# Mutating a minibinder against a Penicillium DUF1993 domain-containing protein

Target sequence: MASPFYSYTIDTFIRGLETLEYILRKGEQHAEEHNIPLSELLHARITEDMQPLSFQVVTATNNIGKALARLASVDIPPQYPPDETYEELYSRIEKYLVDLRAVDADMCARREGKTFDAPIGTQTYQYTLEEYSVRFSIPNFYFHLVTAYDILRAKGVNIGKLDYLAQFTA

Starting binder: DDEDSDDDDELMLQIIYYIKSDPRLKEEFDRGMKEGKLELEDLKELAKKVRREHPNATIEEIMRYLKENPEIIEKVLRKQ

All structures and outcomes here come from computed predictions, not measurements.

## Mutant 1

The binder receives tyrosine in place of Asp6, histidine in place of Leu13 and proline in place of Ile16. The predicted verdict is an equivalent binder. Tyr6 gives up a salt bridge to target Arg70 but packs against target Ile120. His13 keeps leucine's contacts and adds a hydrogen bond to target Thr59, while Pro16 meets target Pro81. Gains and losses may cancel, and the starting sequence remains the working design.

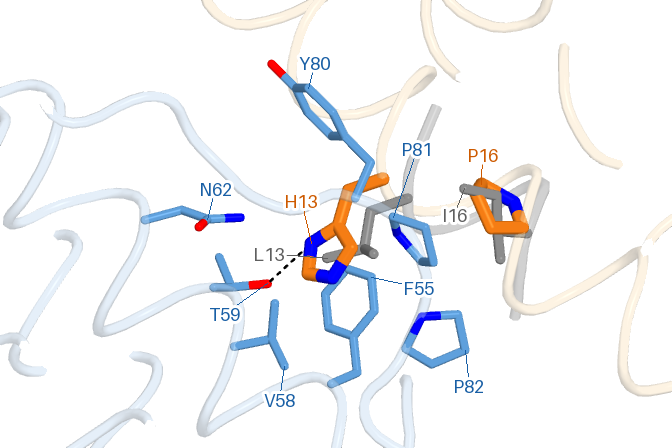
Histidine and proline (orange) replace binder Leu13 and Ile16 (gray) near target Phe55, Thr59, Tyr80 and Pro81 (blue). Only one of the repeated predictions is pictured each time, with dashes for its possible hydrogen bonds; the text follows the consensus of the predictions, so the two can differ.

## Mutant 2

Swapped into the working design, leucine in place of Asp6, lysine in place of Gln14 and arginine in place of Lys20 impair predicted binding. No reliable pose emerges. Losing the aspartate's salt bridge to target Arg70 and the glutamine's hydrogen bond to target Gln51 may contribute, although mutant 1 tolerates the first loss.

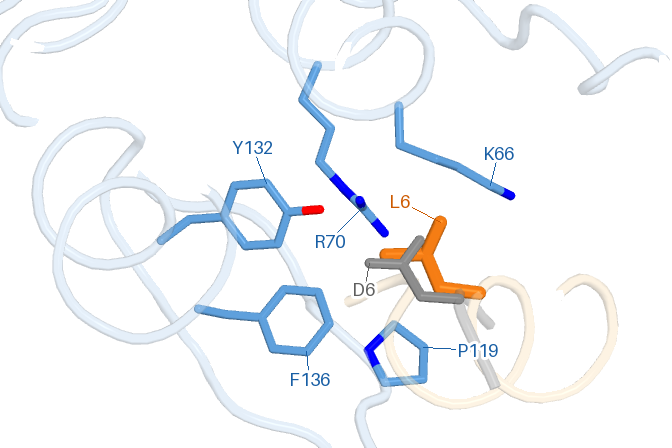
Leucine replaces binder Asp6, overlaid on the earlier pose near target Lys66, Arg70 and Phe136.

## Mutant 3

The expected effect of glutamine in place of Asp7, glutamate in place of Asp9, valine in place of Glu10 and tryptophan in place of Leu13 is to reduce binding. Binder Leu13 rests against target Phe55, Val58 and Tyr80, where tryptophan may be too bulky, but the mutant's placement is too uncertain to tell.

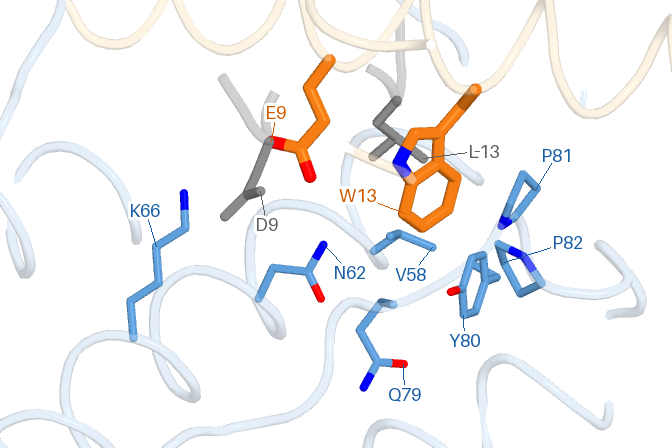
Tryptophan and glutamate replace binder Leu13 and Asp9 near target Val58, Lys66 and Tyr80.

## Mutant 4

With glutamate in place of Asp9, methionine in place of Gln14 and tyrosine in place of Lys20, all in the binder's first helix, the modelled complex seems far more tightly bound. Glu9 retains the salt bridge to target Lys66 but loses contact with target Tyr80. Met14 drops the hydrogen bond to target Gln51 and stays against target Phe55. Tyr20 trades a salt bridge for packing on target Glu84, still touching target Pro82. Binder Tyr17 also gains a hydrogen bond to target Ser54.

Less polar side chains plausibly suit the target's phenylalanine and proline rings, though no mutation is tested alone. This becomes the working design.

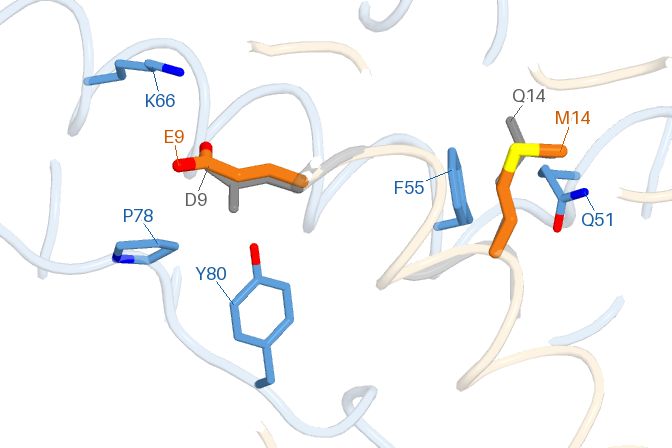
Glutamate and methionine replace binder Asp9 and Gln14 near target Gln51, Phe55, Lys66 and Tyr80.

## Mutant 5

The binder takes phenylalanine in place of Asp7, leucine in place of Asp30 and isoleucine in place of Leu40. The prediction is an impaired binder. Phe7 still touches target Gly121 but cannot keep aspartate's hydrogen bond to its backbone, and binder Glu10 loses contact with target Phe55. Ile40 preserves packing on target Tyr80, while position 30 has no stable target contact. The cause remains unresolved.

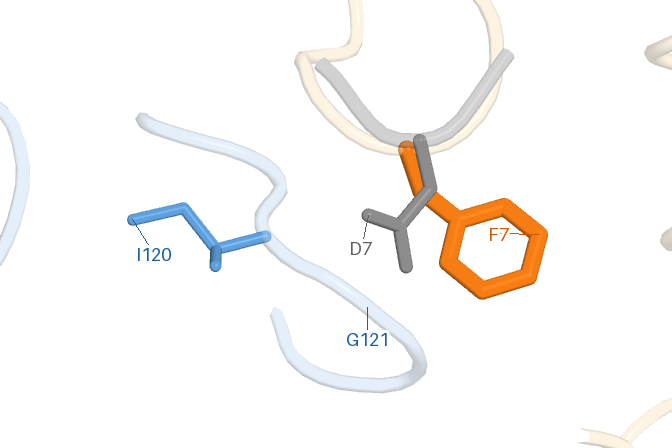
Phenylalanine replaces binder Asp7 beside target Ile120 and Gly121.

## Mutant 6

Introducing histidine in place of Glu10, tyrosine in place of Leu13, phenylalanine in place of Ile16 and tyrosine in place of Leu40 greatly impairs predicted binding. Binder residues 13, 16 and 40 all lean on target Tyr80 in the working design. Enlarging them together may crowd it, though there is no dependable pose to check.

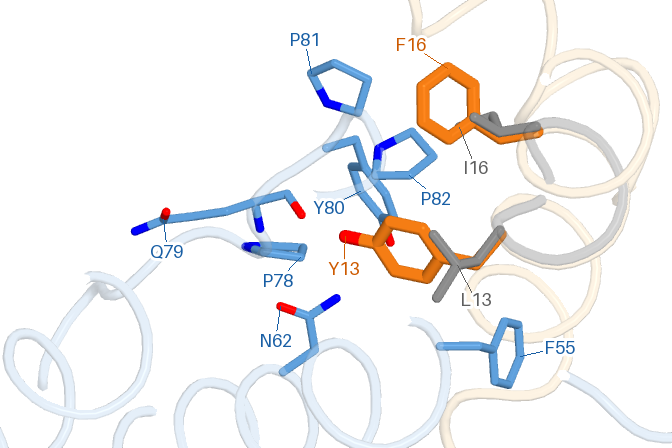
Tyrosine and phenylalanine replace binder Leu13 and Ile16, overlaid on the earlier pose near target Phe55, Tyr80 and Pro82.

## Mutant 7

What isoleucine in place of Met14, lysine in place of Tyr20 and valine in place of Leu40 do to computed binding is reduce it sharply. The outgoing side chains cover target Phe55, Pro82, Glu84 and Tyr80. Poorer packing there is a reasonable inference, but the new arrangement is uncertain.

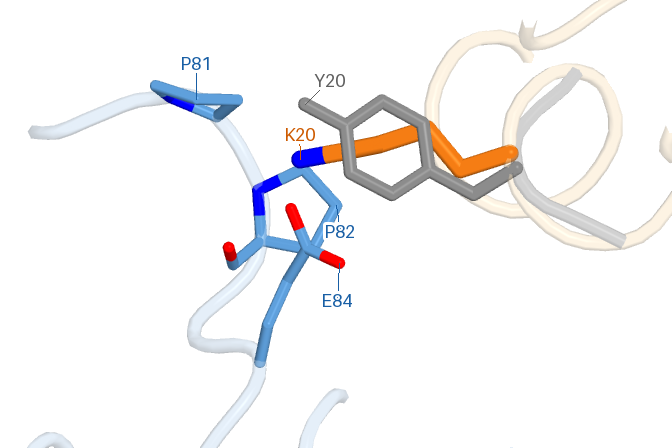
Lysine replaces binder Tyr20, overlaid on the earlier pose near target Pro82 and Glu84.

## Mutant 8

With threonine in place of Glu9, phenylalanine in place of Tyr20, arginine in place of Lys26 and histidine in place of Arg64, the modelled complex seems far more loosely bound. The binder cannot be placed reliably. Possible costs include the tyrosine hydroxyl and the salt bridges from Glu9 to target Lys66 and from Arg64 to target Asp49.

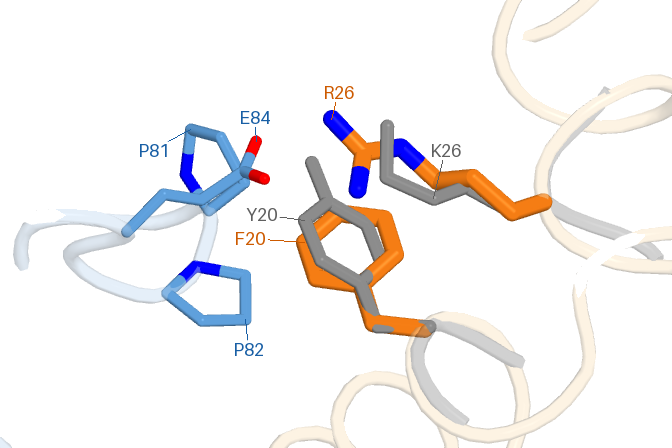
Phenylalanine and arginine replace binder Tyr20 and Lys26, overlaid on the earlier pose near target Pro82 and Glu84.

## Mutant 9

This binder has phenylalanine in place of Asp6, leucine in place of Glu9 and alanine in place of Glu10. The computed verdict is a severely impaired binder. Its pose is unsettled, but nonpolar side chains cannot replace the salt bridges that Asp6 and Glu9 supply to the target's Lys66 and Arg70 patch, a likely cause.

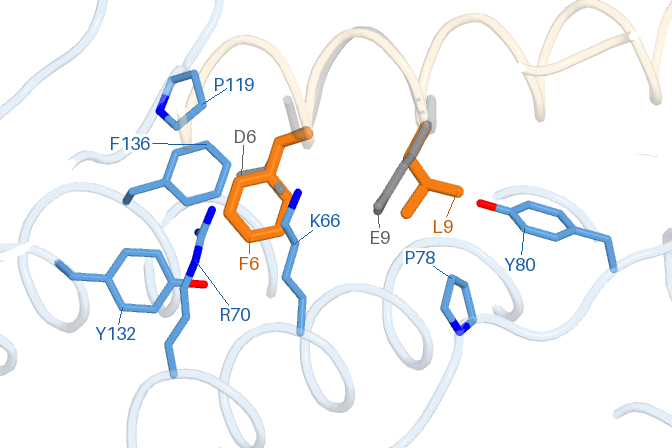
Phenylalanine and leucine replace binder Asp6 and Glu9, overlaid on the earlier pose near target Lys66 and Arg70.

## Mutant 10

Swapped into the working design, phenylalanine in place of both Asp4 and Asp7 and isoleucine in place of Leu40 boost predicted binding. Phe7 and Ile40 touch target Gly121 and Tyr80, as in mutant 5, so the difference lies in adding Phe4, retaining Asp30, or both. Phe4, in a loop, only grazes target Tyr80 and Pro119, so its contacts explain little. This becomes the working design.

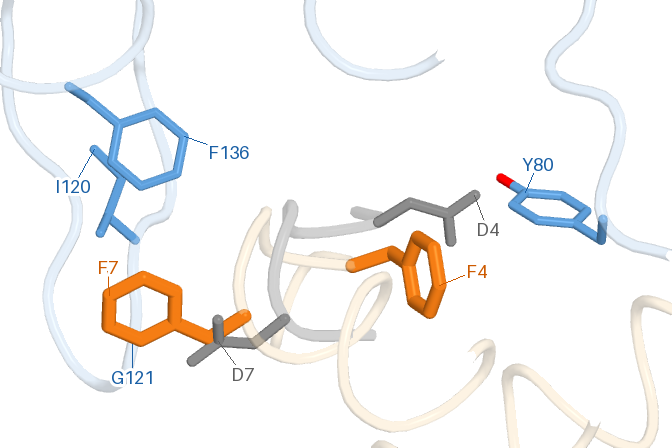
Phenylalanines replace binder Asp4 and Asp7, shown with target Tyr80, Ile120, Gly121 and Phe136.

## Mutant 11

The expected effect of tyrosine in place of Phe7, aspartate in place of Glu9 and arginine in place of Glu60 is to reduce binding greatly. Tyr7 still meets target Gly121, Asp9 keeps its bonds to target Lys66 and Tyr80, and Arg60 adds a salt bridge to target Asp49. These contacts do not account for the loss.

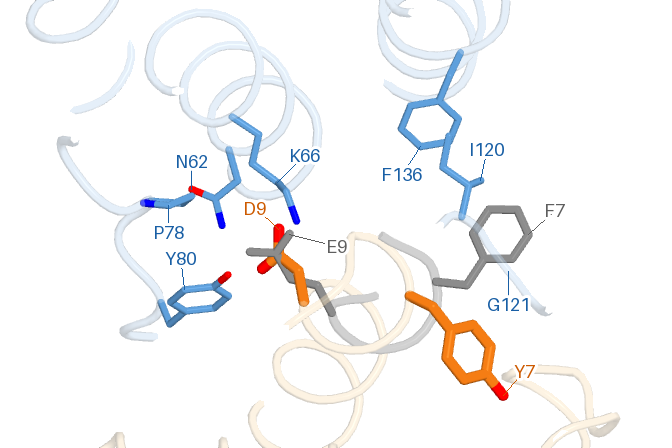
Aspartate and tyrosine replace binder Glu9 and Phe7 near target Lys66, Tyr80 and Gly121.

## Mutant 12

With threonine in place of Phe7, histidine in place of Tyr17 and tyrosine in place of Lys26, the modelled complex seems more loosely bound. The smaller His17 loses packing on target Pro52 and Ser54 and hydrogen bonds to the target backbone at Ser54 and Phe55. Tyr26 forfeits a salt bridge to target Glu84. These losses apparently outweigh new hydrogen bonds from binder Thr7 and Arg51 to target Gly121.

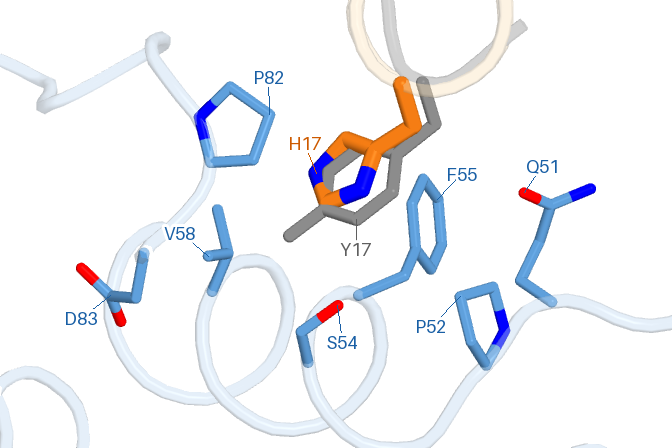
Histidine replaces binder Tyr17 near target Pro52, Ser54, Phe55 and Pro82.

## Mutant 13

The binder receives glutamine in place of Leu13, glutamate in place of Ser21, asparagine in place of Asp22 and leucine in place of Asp30. The predicted verdict is an improved binder. Gln13 loses contact with target Val58 but still packs against target Phe55 and Tyr80, and its amide forms hydrogen bonds with target Asn62 and the Tyr80 backbone. Glu21 gains a salt bridge to target Arg45.

These polar pairings probably contribute, since binder positions 22 and 30 make no lasting target contact. This becomes the working design.

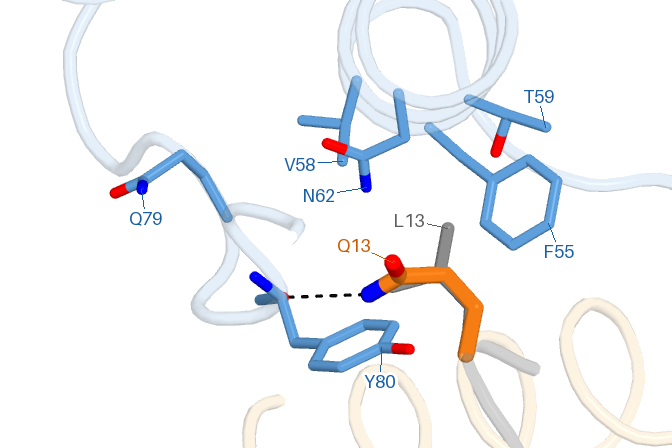
Glutamine replaces binder Leu13 near target Phe55, Asn62 and Tyr80.

## Mutant 14

Introducing glutamate in place of Asp2, lysine in place of Arg24 and tyrosine in place of Phe29 leaves predicted binding about the same. The mutations are conservative, and none of these positions steadily engages the target. The working design stands.

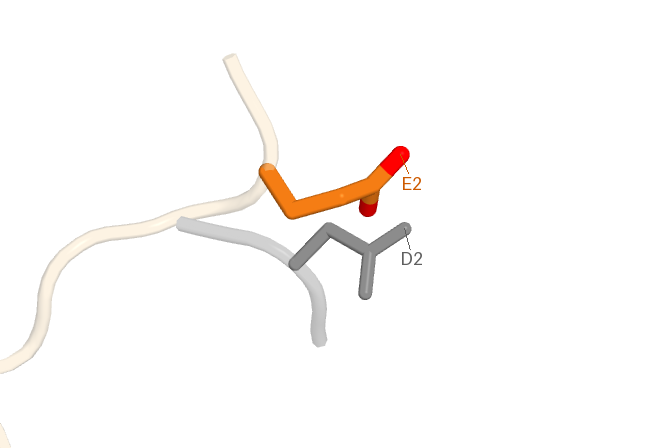
Glutamate replaces binder Asp2, with the old binder overlaid on the new pose and no target residue nearby.

## Mutant 15

What alanine in place of Val50 and valine in place of both Met63 and Ile73 do to computed binding is essentially nothing. These positions in the binder's later helices lack stable target contacts before and after, which may explain the tolerance for smaller side chains.

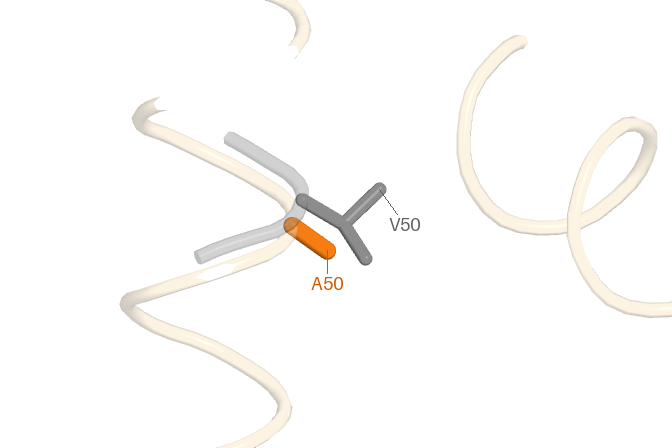
Alanine replaces binder Val50, with no target residue close enough to show.

## What the target wants

The best design is mutant 13, which also carries the mutations of mutants 4 and 10 and is predicted to bind far better than the start.

Final binder: DDEFSDFDEELMQMIIYYIYENPRLKEEFLRGMKEGKLEIEDLKELAKKVRREHPNATIEEIMRYLKENPEIIEKVLRKQ

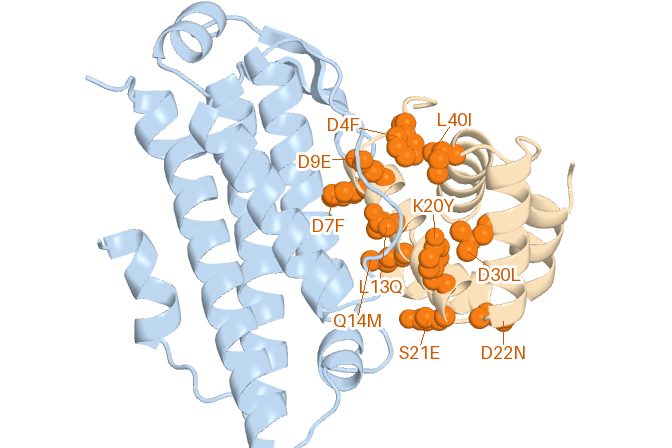
The final complex shows the target in pale blue, the binder in pale orange and the mutated side chains as orange spheres.

The binder's first helix carries most of the confidently modelled interface. The predictions favor acidic Asp6 and Glu9 facing target Lys66, and Gln13 combining packing with hydrogen bonds near target Asn62. They favor nonpolar Met14 on target Phe55, with Met12, Ile16 and Ile40 around target Tyr80. Binder Tyr17 and Tyr20 supply rings against target Pro82, and Tyr17 also bonds to target Ser54. Binder Glu21 and Lys26 complement target Arg45 and Glu84. Binder Phe7 covers target Ile120 and Gly121, but is favored only alongside Phe4.

The predictions disfavor stripping the acids from binder positions 6, 9 and 10 together, tryptophan or tyrosine at 13, histidine at 17, and a basic residue at 20. Because every mutant combines several mutations, each single-position preference remains an inference.